Client: How does a binder grip a site on the hydrogenase maturation factor HypA, from Eggerthellaceae, that combines a helix, a strand, and a mix of greasy and charged side chains?

The target: MHELGIMTGVVESVGAAARNAGADKVLKVSLSVGVMTEAIEDALQFAFEALCEQDPLFEGAQLDITMVHPKSRCTECGLVFNHDRYHVVCPECGGFAELLEGKELRIDSIEVDIPDDEEETERKSS

The starting minibinder: RKRKIIHPNDRIVFIYERDDDGDPFVIIAMIDEDGEIVFAFMIRYNDDDEFEFVSDFSEEEIEFIKELVEENQ

Modelled complex:
């Protein structure tokens, strides 16, 4: 459910960008998702597949997901450290930290096909 | 046919927030070179893990979205 809503937004955004570029087919979507969003990669893939079945623009489209793991900076001593989503405590001084990475939700790239009149004519001729 | 790769990273912005009731929402917006919104969507979730997709915004809501996008750059 959470992932389906996210992917609805992604598919709509990719579709709008693709149509704005004059494309009639989306080939690949590359997405970065932070672990702190709590979205699960496999659920995002499943939601994408389900949404693509409903839209010819996305027929056969591939989704590449990069999960971004949490990284923070201690507000007391300035240490930058990686952590899991449950333990945001500076390993040097035990102080509080600010999140630098791990909440991303970003479309990194969209690969599309754009038809033109010469390609359409060649297809009909063959 | 031409293959083209669109790199929307600086132009399509996702903003994850929570409303006053603690329910998450996502704003997705595409901004052009002049800072104008090409499109904008909102995903809102309710208590039953159902969501609402919103694509029509008032002029006041558009200004709010522009402010959020600027704060997240």
């Amino acid at each position: 459910m959470h992932e389906l809503g996210i992917m609805t937004g992604v598919v709509e955004s990719v579709g709008a960008a693709a149509r704005n570029a004059g494309a009639d087919k989306v080939l690949k979507v590359s997405l970065s998702v932070g672990v702190m969003t709590e979205a699960i990669e496999d659920a995002l893939q499943f939601a994408f597949e389900a949404l693509c079945e409903q839209d010819p623009l996305f027929e056969g489209a591939q989704l590449d997901i990069t999960m971004v793991h949490p990284k923070s900076r201690c507000t007391e001593c300035g240490l930058v450290f990686n952590h899991d989503r449950y333990h945001v405590v500076c390993p040097e001084c035990g102080g509080f930290a600010e999140l630098l990475e791990g909440k991303e939700l970003r479309i990194d790239s969209i690969e599309v096909d754009i038809p033109d009149d010469e390609e359409e004519t060649e297809r009909k001729s063959s | 046919r031409k293959r083209k790769i669109i790199h929307p990273n600086d132009r399509i912005v996702f903003i994850y927030e929570r409303d006053d009731d603690g329910d998450p929402f996502v704003i997705i917006a595409m901004i052009d070179e002049d800072g104008e919104i090409v499109f904008a969507f909102m995903i809102r979730y309710n208590d039953d893990d159902e969501f609402e997709f919103v694509s029509d915004f008032s002029e006041e809501e558009i200004e709010f979205i522009k402010e959020l996008v600027e704060e997240n750059q």

Consultant: It has to cover nonpolar surface while giving buried polar groups partners to replace the water they lose. All structures and outcomes here are computed predictions, untested by experiment.

Client: The first trial is R1N+D10L+F39S. Binder R1 forms a salt bridge with target D24 and contacts D113 and E119, near the like-charged R123. Binder D10 has no stable contact, and F39 rests on target S13 and A16. Does this strengthen or weaken the complex?

Consultant: It is predicted to strengthen it, and the edits are kept. The pose shifts: binder N1 hydrogen-bonds to target D113, and S39 only grazes target S13. Binder N9, L10 and I12 gain backbone hydrogen bonds along target L105 and I107. That added strand pairing may explain the gain, but no single edit can be credited.

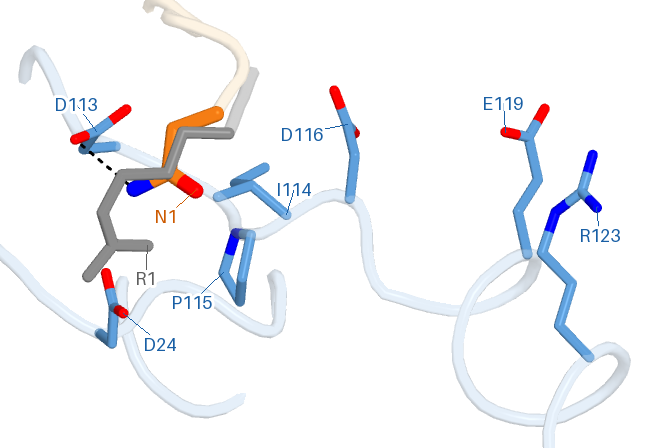
R1N, with the old side chain gray, the new one orange, and target residues including D24, D113 and R123 blue. Dashes in these pictures mark polar contacts in a single prediction; the text follows the consensus of the predictions, so the two can differ.

Client: Binder N1 now touches target D113 and I114. How would you categorise N1G: affinity-enhancing, affinity-reducing or affinity-neutral?

Consultant: Affinity-neutral in the prediction, so N1 stays. Binder G1 and K2 make backbone hydrogen bonds to target E119 and D113 respectively, perhaps offsetting the missing side chain.

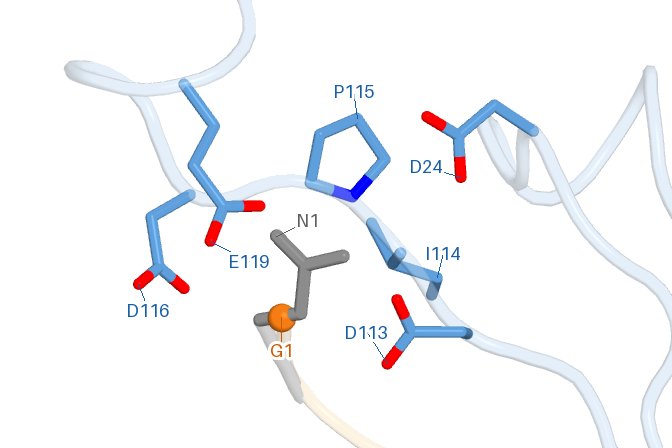
N1G, with target D113, I114 and E119.

Client: Binder I12 pairs with the backbone of target L105, I43 grazes target G5, and F51 touches target M1. Would I12P+I43P+F51L hurt binding?

Consultant: Yes, it's predicted to hurt badly, leaving no reliable bound arrangement. Proline lacks the amide hydrogen used in strand pairing, so two in strands could disrupt the sheet, though the edits aren't separated.

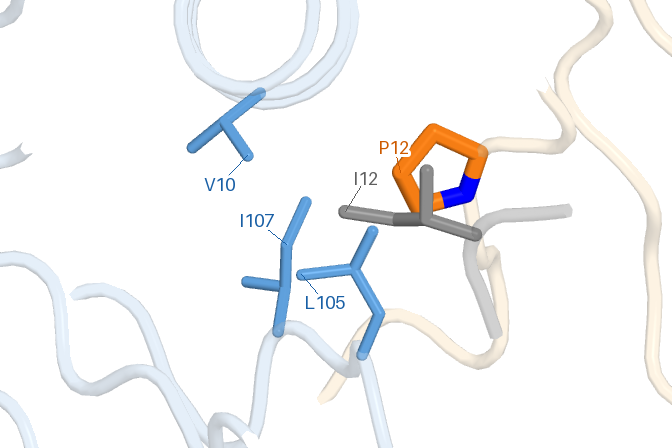
I12P, with target V10, L105 and I107.

Client: Binder N9 pairs with target I107, while M30 and F41 cover target G9, with F41 also reaching target E12. Does N9F+M30D+F41S strengthen or weaken the complex?

Consultant: It greatly weakens the modelled complex, and the binder's placement becomes uncertain. Replacing the helix's nonpolar cover with a charge and a small polar group is a plausible cause, but N9F may contribute.

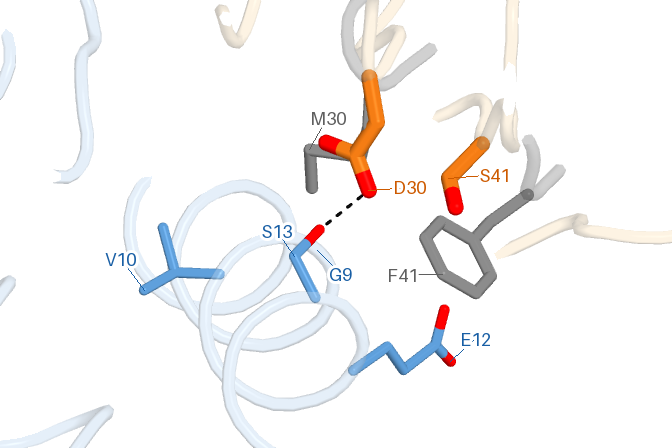
M30D+F41S, with target G9, V10, E12 and S13.

Client: Binder R3 lies against target L27 and forms a salt bridge with E111. Which category does R3M fall into?

Consultant: Strongly affinity-reducing, by prediction, with no dependable pose to inspect. Methionine keeps a long nonpolar chain but drops the charge, which may help align the binder's first strand in this design.

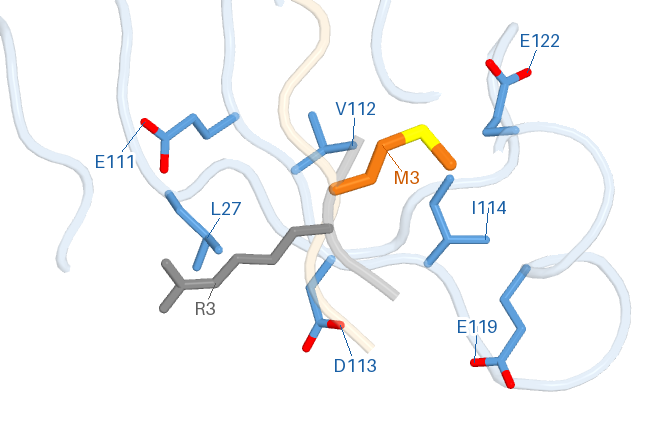
R3M, with target L27, E111 and D113.

Client: Binder P8, in a loop, touches target I107, S109 and I110. Would P8L hurt how the binder sticks?

Consultant: No, it's predicted to help a great deal, and it joins the best design so far. Binder L8 nestles against target A17 and I110, and both L8 and N9 form backbone hydrogen bonds with target D108. Leucine probably helps by supplying both an amide hydrogen and a greasy side chain. Binder R3 loses its salt bridge, so that bond isn't indispensable here.

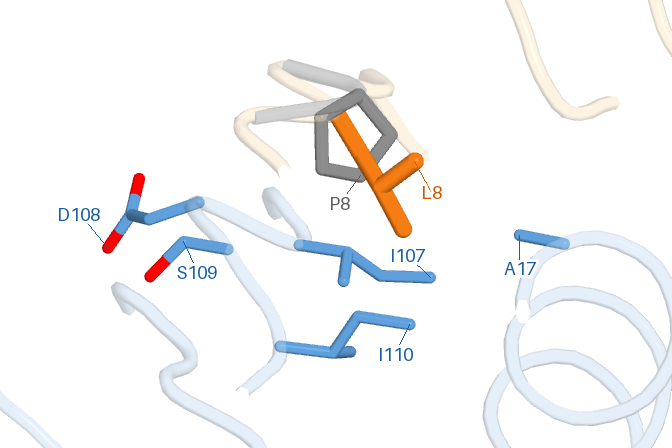
P8L, with target A17, I107, D108 and I110.

Client: Binder Y16, in the second strand, has no lasting target contact. Does Y16P strengthen or weaken the complex?

Consultant: It does neither in the prediction, so Y16 stays. Proline also sits clear of the target, while binder I43 and F51 gain contacts with target G5 and L4 respectively. This strand position apparently tolerates proline.

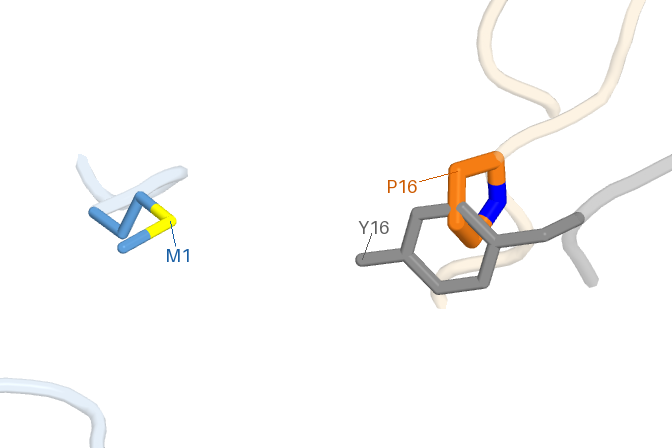
Y16P, with target M1.

Client: Binder I5, in the first strand, leans on target E111. How would you categorise I5G?

Consultant: Affinity-enhancing, as computed, and it is carried forward. The glycine only brushes target I110 and E111. Binder L8 and M30 gain contact with target I107, while L10 loses its packing there. Removing a bulky group beside a charged residue may let the binder settle better.

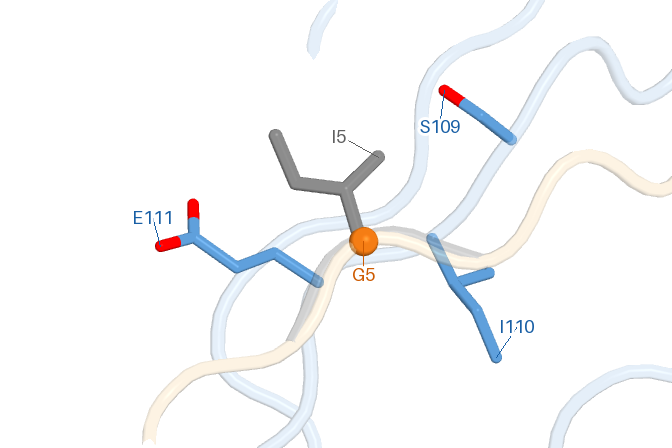
I5G, with target S109, I110 and E111.

Client: Binder M30, in the third strand, now spans target G9, S13 and I107. Would M30L hurt?

Consultant: Yes, it's predicted to hurt. Leucine keeps target I107 but loses both helix contacts. Methionine's longer, unbranched chain seems better able to reach helix and strand together.

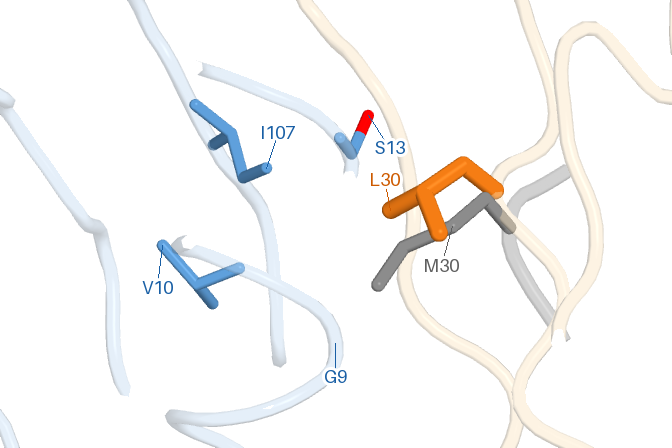
M30L, with target G9, S13 and I107.

Client: Binder K4 pairs with target V112 and touches I114. Binder F14 covers target H2 and I6, and S39 grazes target S13. Does K4R+F14P+S39M strengthen or weaken the complex?

Consultant: Neither, according to the prediction, so none is kept. Binder R4 retains lysine's contacts, P14 touches target L105, and M39 spreads over target E12, S13 and A16. Gains and losses may cancel, or each edit may matter little.

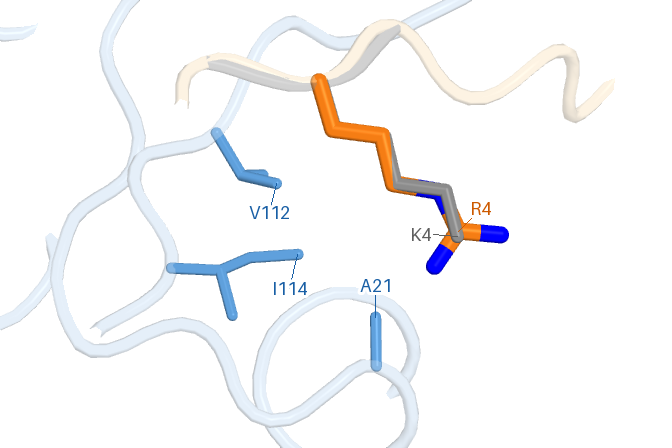
K4R, with target A21, V112 and I114.

Client: Binder I43, in the fourth strand, only skims target G5. Which category fits I43V?

Consultant: Affinity-reducing, by a large predicted margin. Valine makes no stable target contact, and binder I12 and M30 lose their packing with target R106 and I107 respectively. The sheet may sit differently, but so faint an original contact doesn't explain so large a loss.

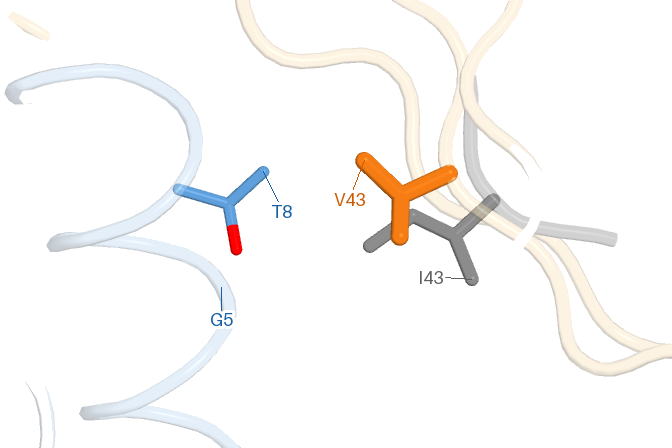
I43V, with target G5 and T8.

Client: Binder F53, in the fifth strand, lies across target T8 and E12. Would F53K hurt?

Consultant: Yes, binding is expected to suffer. Lysine forms a salt bridge with target E12 but leaves T8, and binder M30 loses target S13 and I107. An ion pair competing with water probably can't replace the ring's broad coverage.

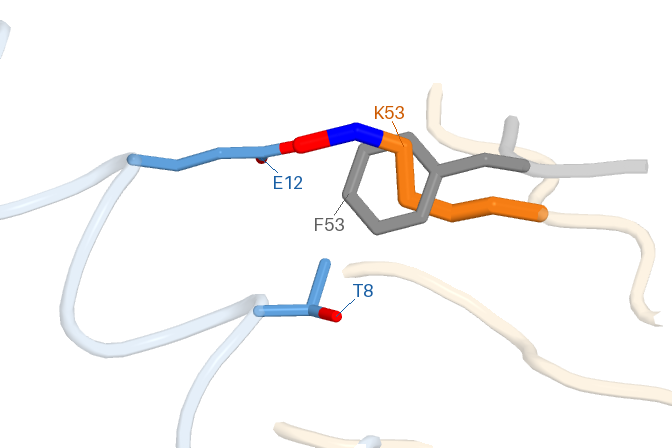
F53K, with target T8 and E12.

Client: Binder K4 contacts target V112 and I114, S39 brushes target S13, and the binder's loop residue D47 has no regular target partner. Does K4R+S39M+D47P strengthen or weaken the complex?

Consultant: It sharply weakens the predicted complex. Binder R4 keeps the same contacts, M39 reaches target E12 and S13, and P47 stays off the target. Proline may distort its loop, since the other two edits were tolerated alongside F14P. However, F14P could have masked their cost, so the cause is unresolved.

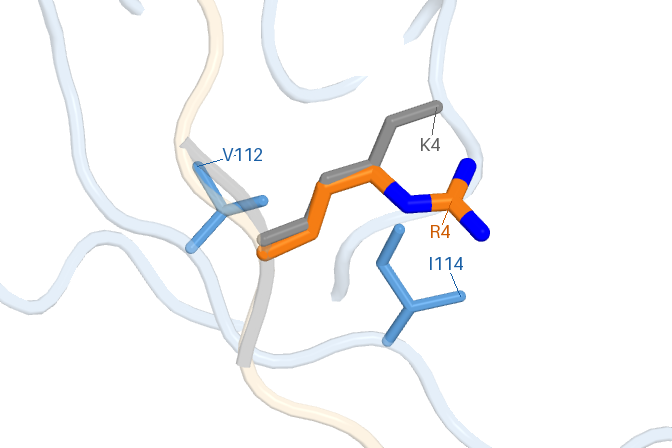
K4R, with target V112 and I114.

Client: Binder F41, in the fourth strand, covers target G9 and E12. How would you categorise F41V?

Consultant: Affinity-reducing in the model. Valine touches target T8 instead, and binder M30 loses target I107. Glycine leaves a shallow hollow on a helix, which a large ring probably fills better than valine.

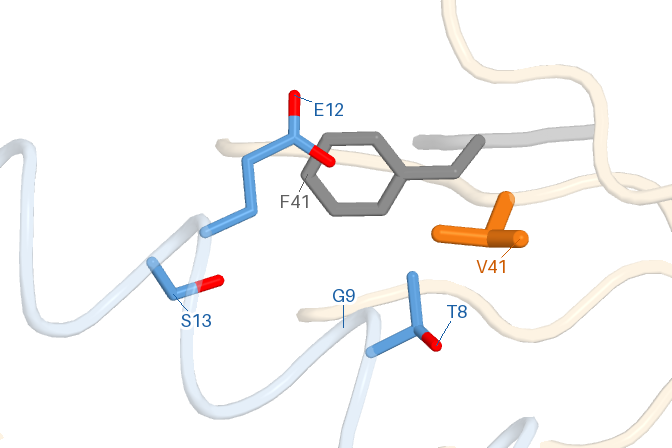
F41V, with target T8, G9 and E12.

Client: Binder V26, in the third strand, has no consistent target contact. Would V26D hurt?

Consultant: Yes, it's predicted to hurt. Aspartate makes no stable contact either, so the interface offers little explanation. It is a poor strand former, and its charge may unsettle the binder's own fold.

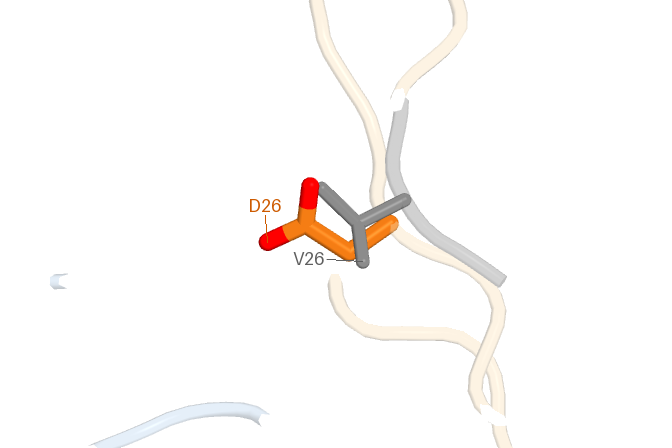
V26D, with no target residue near enough to draw.

Client: The binder's I6 both pairs with the backbone of target I110 and packs against that residue. Does I6V strengthen or weaken the complex?

Consultant: It is predicted to weaken it severely, with no trustworthy pose. Valine can make the same backbone bonds, which suggests that isoleucine's extra carbon matters for seating this strand.

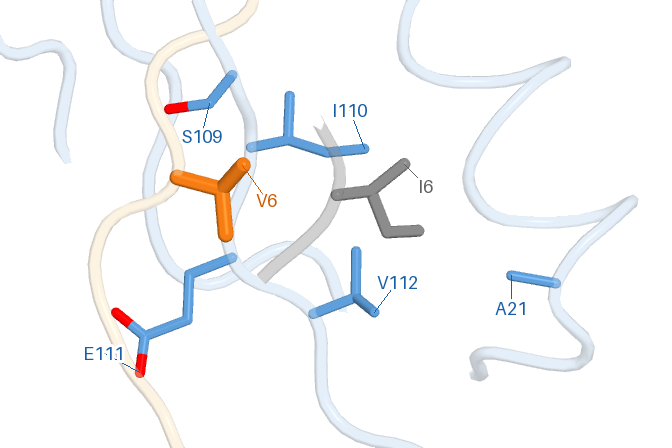
I6V laid onto the earlier design's pose, with target A21, I110 and V112.

Client: Binder F14, in the second strand, rests on target H2 and I6. Which category is F14M?

Consultant: Affinity-reducing, as predicted. Methionine touches the same two residues, but binder I12 and M30 lose their packing with target R106 and I107, despite gains elsewhere. Aromaticity alone is an uncertain explanation, since proline was tolerated here in combination with other edits.

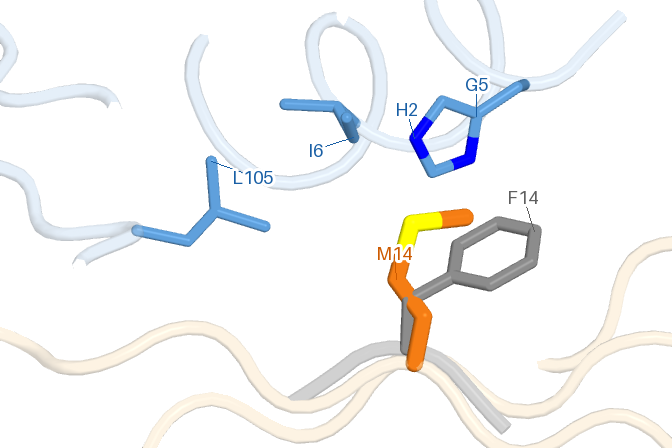
F14M, with target H2, G5, I6 and L105.

Client: Which design comes out best overall?

Consultant: The one carrying R1N+I5G+P8L+D10L+F39S. It is predicted to bind far better than the start, with a confidently modelled interface.

Its sequence: NKRKGIHLNLRIVFIYERDDDGDPFVIIAMIDEDGEIVSAFMIRYNDDDEFEFVSDFSEEEIEFIKELVEENQ

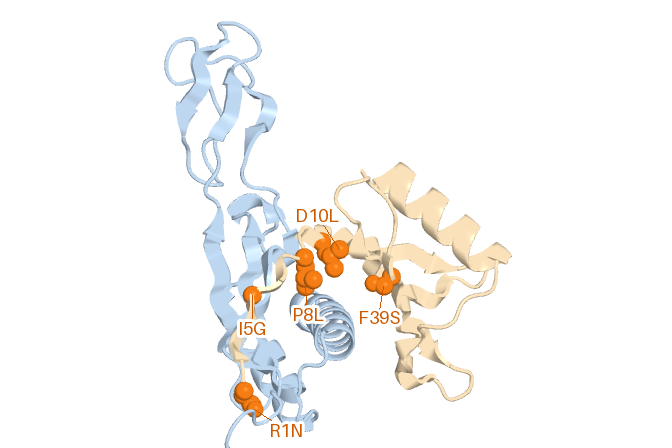
The final complex, with the target pale blue, the binder pale orange, and side chains that differ from the start as orange spheres.

Client: So what does this target want from a binder?

Consultant: The predictions favor extensive backbone pairing along target L105 to I114. Binder K2, K4 and I6 pair with target I114, V112 and I110, and binder L8, N9, L10 and I12 continue along target D108, I107 and L105. Within that binder stretch, they favor isoleucine at 6, leucine over proline at 8, and glycine over isoleucine at 5. Arginine is the safer choice at 3, while position 1 accepts asparagine or glycine.

Against the target's helix, they favor large nonpolar binder side chains: phenylalanine at 14, 41 and 53, and methionine at 30 to bridge helix and strand. They argue against shortening binder I6, M30, F41 or I43, even where the swap looks conservative, and against putting lysine at 53 or aspartate at 26. Proline is tolerated in some places, but looks best avoided wherever the backbone must donate a hydrogen bond to the target.